The target is an exosome protein from Euryarchaeota.

Target sequence: MNPFGIAWIQIETFSHATEDIEKVKSLLSKFFSFEVTYNINKTYGHFGNEINIVTVELSRNKEIKDFISNFISIIDKAHVLETLERRLDEDGILFVRMNKERVYNDDFTIDDNGDILISMKFVTYPKSREKVIENGKLLFSN

Starting nanobody binder, numbered sequentially along the chain: QVQLVETGGGLVQPGGSLRLSCTASGFSLHYFTTTWYRQAPGKQRELVAVILFGGSIKNYTDSVRGRFTISRDNTKNMVYLQMNSLKPEDTAVYYCNVNFAKSWGQGTQVTVSS

Here is the predicted structure of the unmutated complex.
């Protein structure tokens, strides 16, 4: 059971044809203390212009718990708290972006123009935006 | 749940143009990578065009590059596929999707025939 009320987590980035896909996977692995499945969606192009969309999706409660424990330890929680309502959409999906080059250097600073997208779906029963915001505040307060 | 709806298909002559629309309910397309796929009868579904989250990076499969343009209108929560210089081999059902959607919409039929 995850105590956070999160149904799924997705991390997405992309790889240009000149980037080593294994280096991109290694970058994403910094968010996980466990093995994950990398979904790669290739976009075709002229030689050298291919873009690979690299995604990790977590839907099992143990994986979500382990991810969140690590994520809380590396992210600027005060920044997320300050901006929380702007980062939650009407369906309870929280968005955080980071810069791929910075993450290569173990810098997990939030960058709202960054090329890594981290998304997580908060759920409540019954559906309540107020409770989703409250759950988000609890998550990032510790 | 996430719902994506494709519209704008039809019957068109070779060399003609169509504009497909992808709209979403229940989430904003603004923050998600959106991909157009197509599936011709008896063929596997293939990627046609993609617009990455953030909206500035786009890519296309080689057979449509220079003829098709993907774009996004965040104020209308829509993604478009402008298809110019259509060829018979573009005949297919076209689908839009985002990574976290677990099902396909009905798609929109494009038929290029004289």
């Amino acid at each position: 059971m995850n105590p956070f009320g999160i149904a799924w987590i997705q991390i997405e980035t992309f790889s240009h044809a000149t980037e080593d896909i294994e280096k991109v996977k290694s970058l994403l692995s910094k968010f996980f203390s466990f093995e994950v499945t990398y979904n790669i969606n290739k976009t075709y192009g002229h030689f050298g212009n291919e873009i690979n969309i690299v995604t990790v999706e977590l839907s099992r409660n143990k994986e979500i718990k382990d991810f969140i424990s690590n994520f809380i330890s590396i992210i600027d929680k005060a920044h997320v708290l300050e901006t929380l309502e702007r980062r939650l959409d009407e369906d309870g999906i929280l968005f955080v972006r980071m810069n791929k080059e910075r993450v290569y250097n173990d810098d997990f600073t939030i960058d709202d123009n960054g090329d890594i997208l981290i998304s997580m779906k908060f759920v409540t029963y019954p559906k309540s935006r107020e409770k989703v915001i409250e759950n988000g505040k609890l998550l990032f307060s510790n | 749940q996430v719902q994506l709806v494709e519209t704008g298909g039809g019957l068109v002559q070779p060399g003609g143009s169509l504009r497909l629309s992808c709209t979403a309910s229940g989430f904003s397309l603004h923050y998600f990578t959106t991909t157009w796929y197509r599936q011709a009868p008896g063929k596997q579904r293939e990627l046609v065009a993609v617009i990455l989250f953030g909206g500035s990076i786009k890519n296309y499969t080689d057979s449509v590059r220079g003829r098709f343009t993907i774009s996004r209108d965040n104020t209308k929560n829509m993604v478009y596929l402008q298809m110019n210089s259509l060829k018979p081999e573009d005949t297919a059902v076209y689908y839009c999707n985002v990574n976290f959607a677990k099902s396909w919409g009905q798609g929109t039929q494009v038929t290029v025939s004289s």

All structures and binding effects here come from computation rather than measurement.

Q: Trial 1 claims that F32L+F53Y+N59Y+K102R would impair recognition of the target. True?

A: True; predicted recognition is far worse. The substitutions span all three CDR loops and disturb several contacts at once, including binder Phe53's packing against target Glu12, Arg97 and Asp115 through Leu117, and binder Lys102's salt bridge to target Glu57. The variant has no reliable pose, so the cause cannot be singled out.

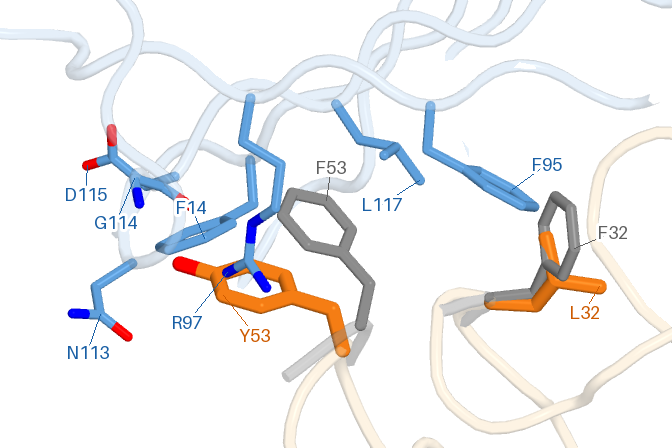
F53Y and F32L are laid onto the earlier pose near target Phe95, Arg97 and Leu117, with old side chains gray, new ones orange and target residues blue. Throughout, dashed lines are the polar contacts of just the one model drawn; the text goes by what most predictions agree on, which may be fewer bonds.

Q: What's the binding verdict on trial 2, G26R+L52I+G54R+N99R?

A: Unfavorable: much weaker predicted binding, with no dependable placement. In the running best, CDR2's Leu52 rests on target Phe14 and Ile53, while CDR3's Asn99 hydrogen-bonds to target Glu12 and Thr55. Three long arginines may crowd the interface, and Arg54 could repel target Arg97.

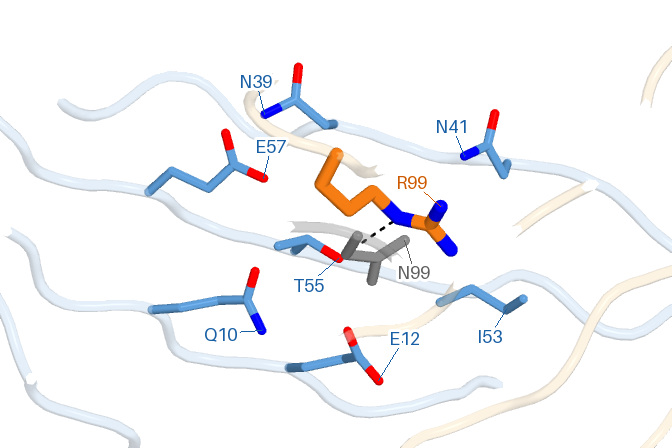
N99R is shown near target Glu12, Thr55 and Glu57.

Q: Would trial 3's S28T variant bind better or worse than the running best?

A: Neither; it is predicted to bind about the same and is not kept. Ser28 in CDR1 only grazes target Asp89, and threonine makes no lasting contact, so little seems to be at stake.

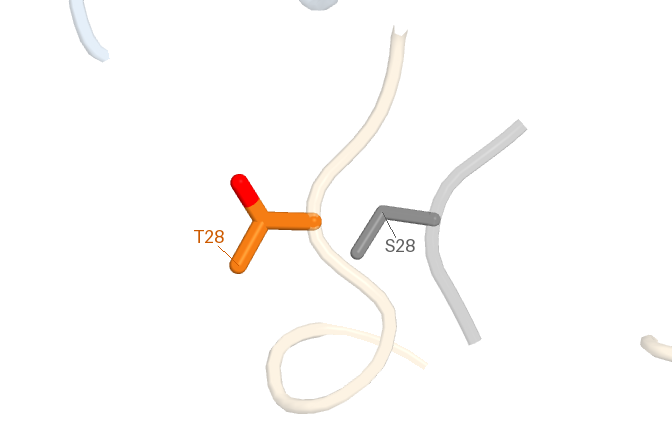
S28T is shown with no target residue close enough to draw.

Q: Does F27T+T33V+F53W+N99S, in trial 4, leave the binder binding better or worse?

A: Worse, by prediction, and its pose is uncertain. Binder Thr33 (CDR1) and Asn99 both hydrogen-bond to target Glu12. Valine cannot make that bond, serine may be too short, and tryptophan may overfill Phe53's site.

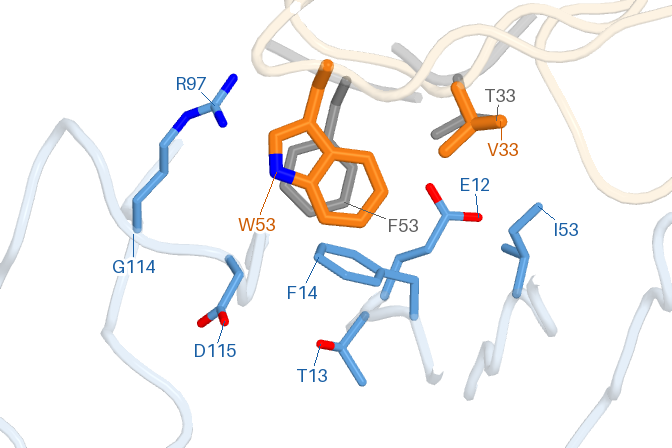
F53W and T33V are shown near target Glu12, Phe14 and Arg97.

Q: Does trial 5's N99L improve binding?

A: No, it's roughly neutral in the prediction, and the starting design stays. This CDR3 position trades hydrogen bonds with target Glu12 and Thr55 for packing against both, plus target Ile53. The new packing plausibly offsets the lost bonds.

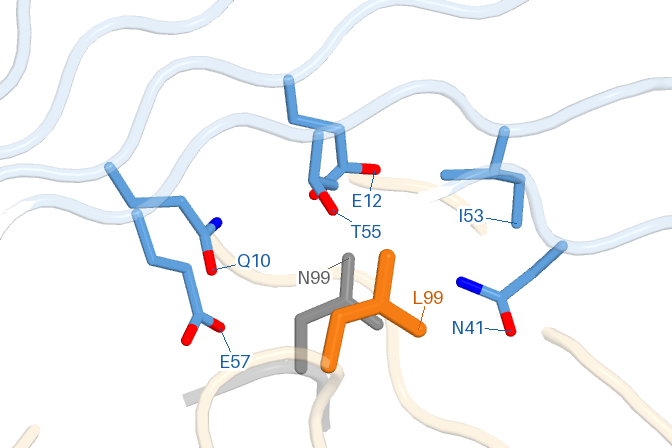
N99L is shown near target Glu12, Ile53 and Thr55.

Q: What does G26A+S28G+Y31F+F53T do to affinity in trial 6?

A: It lowers predicted affinity sharply, leaving no trustworthy pose. Of the CDR1 residues replaced, only Tyr31 packs firmly, on target Phe95. Shrinking CDR2's broadly engaged Phe53 to threonine is a likely cost, though it is not tested alone.

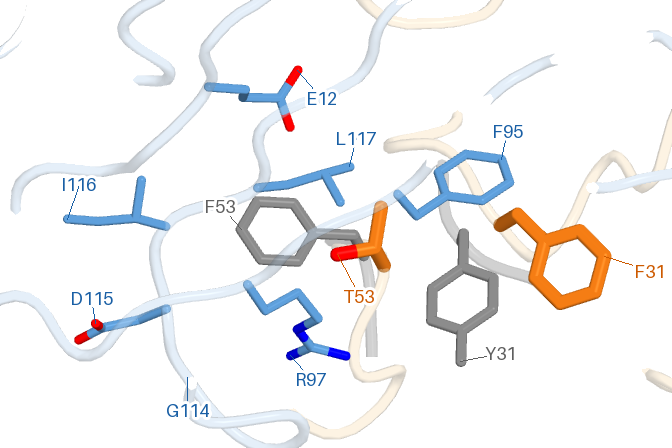
F53T and Y31F are laid onto the earlier pose near target Phe95, Arg97 and Leu117.

Q: In trial 7, T33L+L52V+I57V+F100M would impair recognition. True?

A: True; modelled recognition falls steeply, and the binder cannot be placed with confidence. Leucine cannot replace Thr33's hydrogen bond to target Glu12, both CDR2 side chains on target Phe14 get shorter, and CDR3 loses its ring against target Trp8. Any of these could contribute.

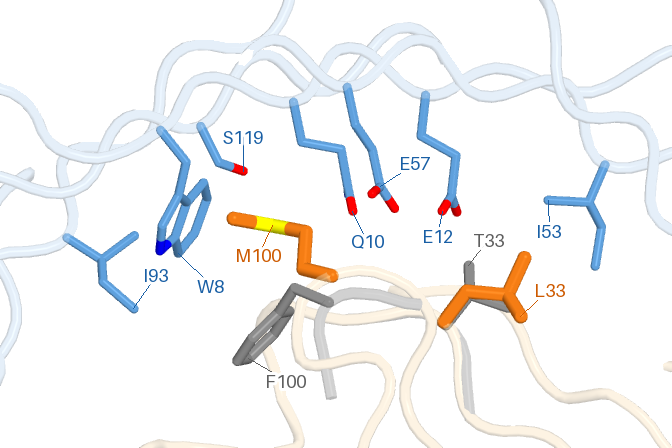
F100M and T33L are laid onto the earlier pose near target Trp8 and Glu12.

Q: What's the verdict on N59T in trial 8?

A: Favorable: much stronger predicted binding, making this the running best. At the end of CDR2, threonine keeps the hydrogen bond to target Thr43, gives up one to the backbone of target Asn49, and packs on target Tyr44 and Ile51. Binder Tyr60 gains a backbone-to-backbone hydrogen bond with Tyr44, although binder Asp62 and Asn99 each lose a hydrogen bond. Threonine's branched side chain favors extended strands and may help the two backbones pair.

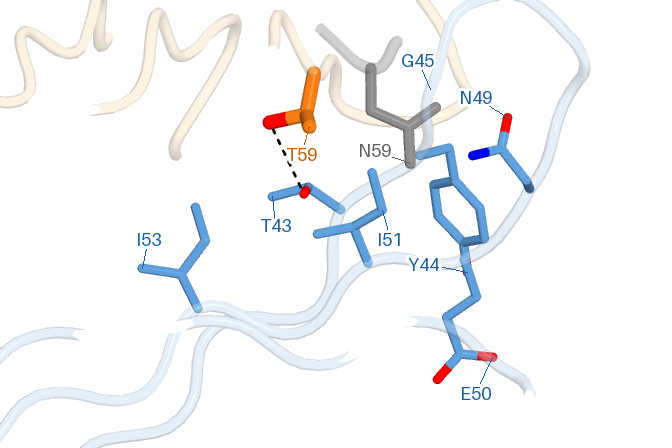
N59T is shown near target Thr43, Tyr44 and Ile51.

Q: Would trial 9's Y31F+T33L+F53N+G54N variant bind better or worse than the running best?

A: Far worse, the prediction says, with no settled pose. Binder Thr33's hydroxyl no longer meets target Glu12, and a small polar asparagine replaces Phe53, whose contacts now include target Phe14. Both losses are plausible causes.

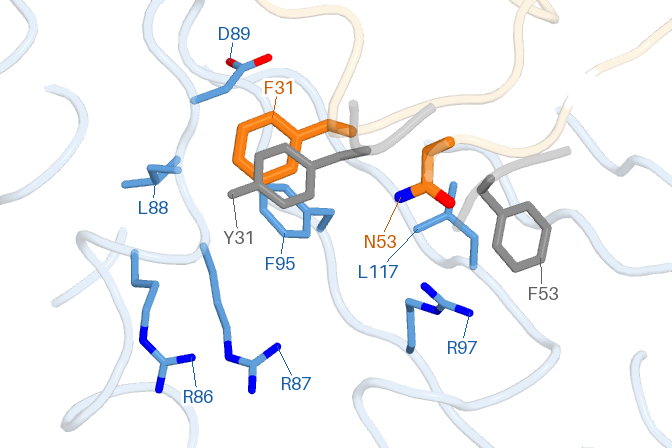
F53N and Y31F are laid onto the earlier pose near target Phe95, Arg97 and Leu117.

Q: Tell me whether trial 10's V50F leaves binding better or worse.

A: Much worse, as computed. Val50, at the start of CDR2, packs on target Ile53, while the phenylalanine variant finds no convincing pose. The space probably suits a compact side chain and cannot take a ring.

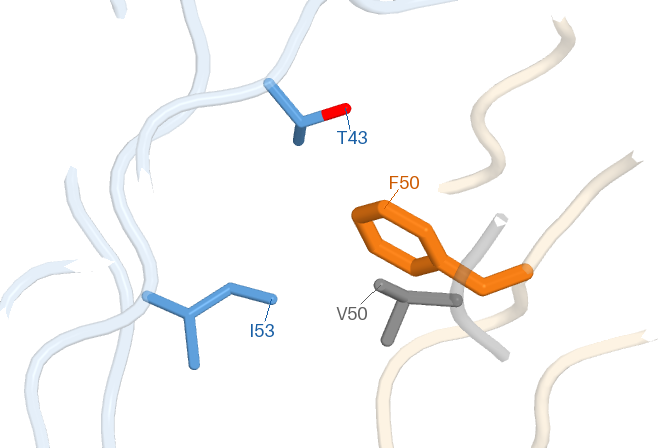
V50F is shown near target Thr43 and Ile53.

Q: Does H30R+Y31R+T59N+N99G improve binding in trial 11?

A: No, it makes predicted binding far worse. The pose shifts, Asn59 returns to the backbone of target Asn49, and binder Tyr60 loses its pairing with target Tyr44. Glycine at binder position 99 also drops the hydrogen bond to target Glu12. Binder Arg31 reaches the backbone of target Arg86, apparently without compensating.

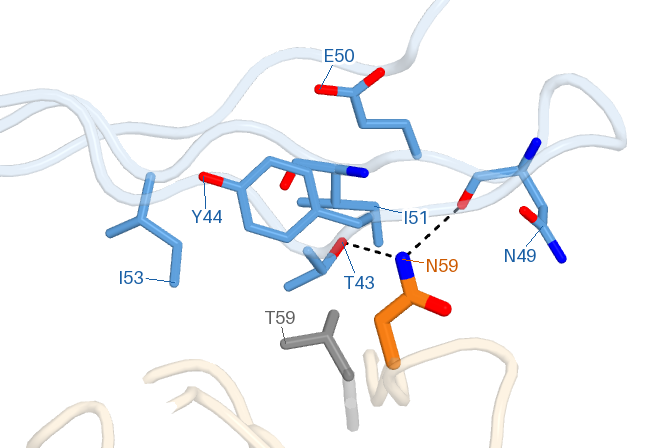
T59N is shown near target Thr43, Tyr44 and Asn49.

Q: What does trial 12's G55L do to affinity?

A: It lowers the expected affinity. Gly55 in CDR2 has no persistent contact. Leucine reaches target Phe14, but binder Phe53 loses its own contact there. Glycine may allow a loop shape that leucine strains.

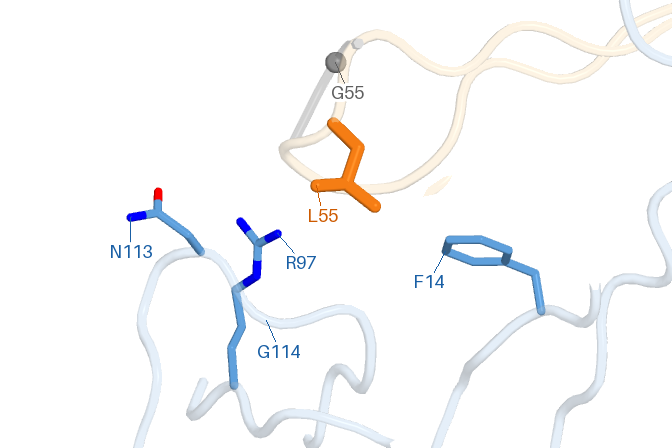
G55L is shown near target Phe14 and Arg97.

Q: Trial 13's H30R+F32Y+G54L+N99L would impair recognition. True?

A: Not true; predicted recognition improves, and all four substitutions join the running best. In CDR1, Tyr32 hydrogen-bonds to target Asp89 and stays on target Ile93, though it leaves Phe95. In CDR2, Leu54 adds packing on target Phe14 and Asp115, where glycine only brushed Arg97. Binder Leu99 packs on target Glu12 and Thr55, and its backbone hydrogen-bonds to target Gln10. Binder Arg30, like the histidine, makes no steady contact. No single substitution can take the credit, and N99L alone was neutral earlier.

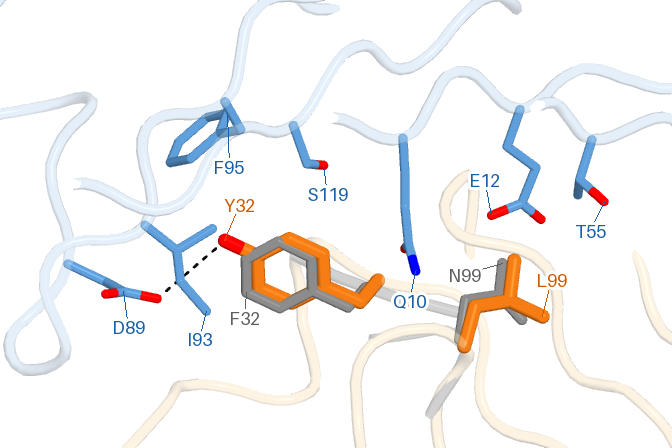
F32Y and N99L are shown near target Gln10, Glu12, Asp89 and Ile93.

Q: What's the verdict on G55L in trial 14, with Leu54 now beside it?

A: Unfavorable: weaker predicted binding. This time the leucine gains no stable contact, and binder Leu99 slips off target Thr55. The contacts explain little, but a loop that prefers glycine would fit both trials.

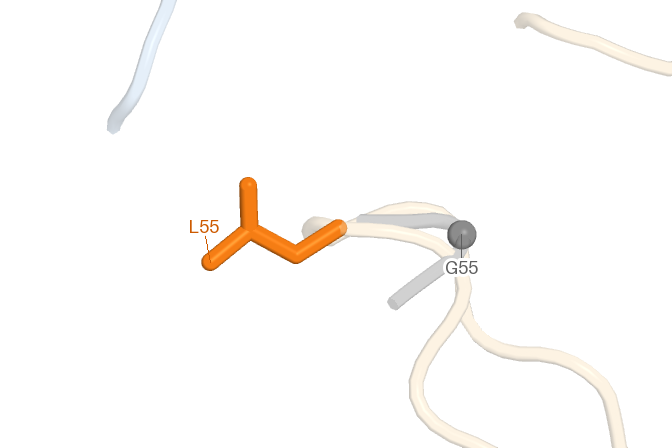
G55L is shown with no target residue within drawing range.

Q: Would trial 15's G26A+F27D+I57V+F100K variant bind better or worse than the running best?

A: It is predicted to bind far worse. Asp27 in CDR1 brings negative charge close to target Asp89, Glu90 and Asp91, where phenylalanine only skimmed the loop. Binder Lys100 keeps its packing on target Trp8 and Ile93 and adds a salt bridge to Asp89, but binder Tyr32, Thr59 and Leu99 each lose packing. Charge repulsion is a reasonable suspect.

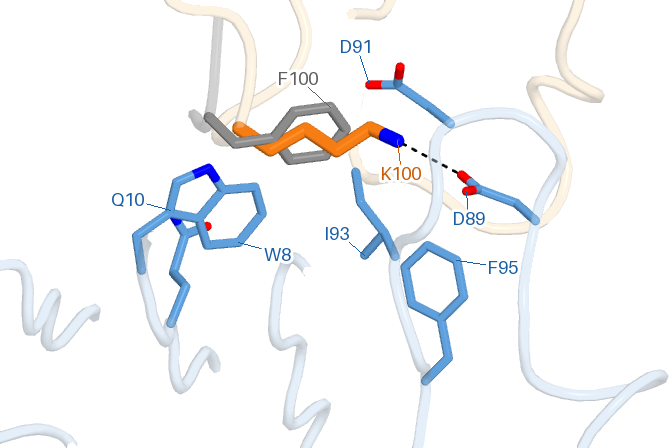
F100K is shown near target Trp8, Asp89 and Ile93.

Q: Does T59N alone, in trial 16, leave binding better or worse?

A: Much worse in the model. Asparagine still bonds to target Thr43, but swaps packing on target Tyr44 for a bond to Asn49's backbone. Binder Tyr60's backbone pairing disappears again, and binder Tyr32 and Thr33 lose packing. This reversal supports the idea that threonine seats the whole binder.

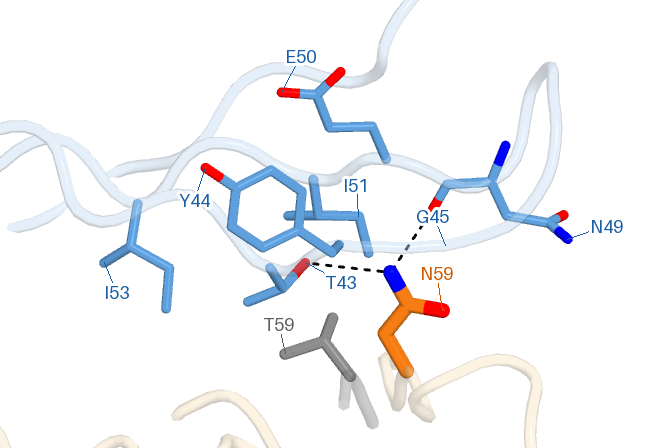
T59N is shown beside target Thr43, Tyr44, Asn49 and Ile51.

Q: Does trial 17's F27D+Y32F+V50T+I57V improve binding?

A: No, computed binding is far worse. Binder Asp27 again approaches the like-charged target Asp89, and Phe32 gives up its hydrogen bond to that residue while packing on target Phe95 and Leu117. Binder Thr50 hardly reaches target Ile53, whereas Val57 still meets Phe14. Repulsion and lost contacts may add together.

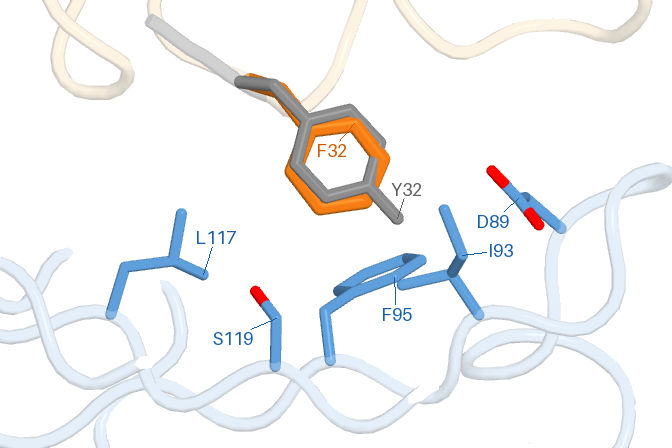
Y32F is shown near target Asp89, Ile93 and Phe95.

Q: What does Y32L+F53E+L54Q+L99H do to affinity in trial 18?

A: Predicted affinity drops greatly. Binder Glu53 forms a salt bridge with target Arg97 but loses phenylalanine's broad packing. Binder Gln54 leaves target Phe14, Leu32 loses the bond to target Asp89, and His99 keeps only target Thr55. One charge pair seems a poor exchange for so much contact.

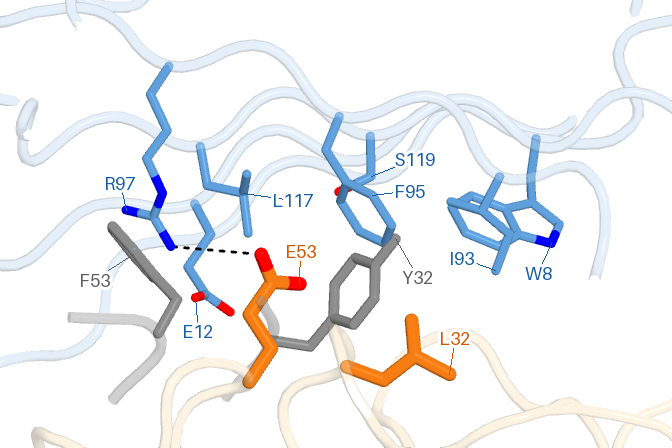
F53E and Y32L are shown near target Ile93, Arg97 and Leu117.

The best design overall comes from trial 13. It carries H30R+F32Y+G54L+N59T+N99L and is predicted to bind far better than the start, with a confidently modelled interface.

Final sequence: QVQLVETGGGLVQPGGSLRLSCTASGFSLRYYTTTWYRQAPGKQRELVAVILFLGSIKTYTDSVRGRFTISRDNTKNMVYLQMNSLKPEDTAVYYCNVLFAKSWGQGTQVTVSS

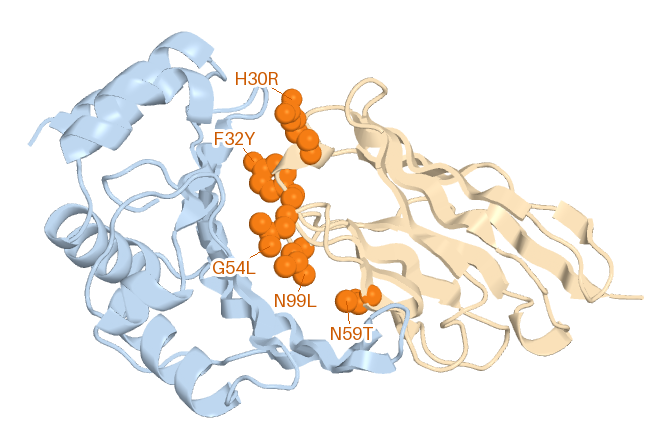
The final complex shows the target in pale blue, the binder in pale orange and the side chains that differ from the start as orange spheres.

The predictions most clearly favor threonine at binder position 59, bonding to target Thr43 while binder Tyr60 pairs with target Tyr44's backbone. Single substitutions also support a compact Val50 against target Ile53 and glycine at binder position 55. Binder position 99 tolerates either asparagine or leucine.

The remaining preferences are inferred from combined substitutions and contacts. They favor hydrophobic Leu52, Phe53, Leu54 and Ile57 around target Phe14, with Phe53 also spanning target Arg97 through to Leu117. They favor hydroxyls from binder Thr33 and Tyr32 for target Glu12 and Asp89, and rings from binder Tyr31 and Phe100 for target Phe95 and Trp8. They disfavor asparagine at binder position 59, bulk at 50 or 55, negative charge near the target's acidic Asp89–Asp91 loop, and trading broad packing for a lone salt bridge.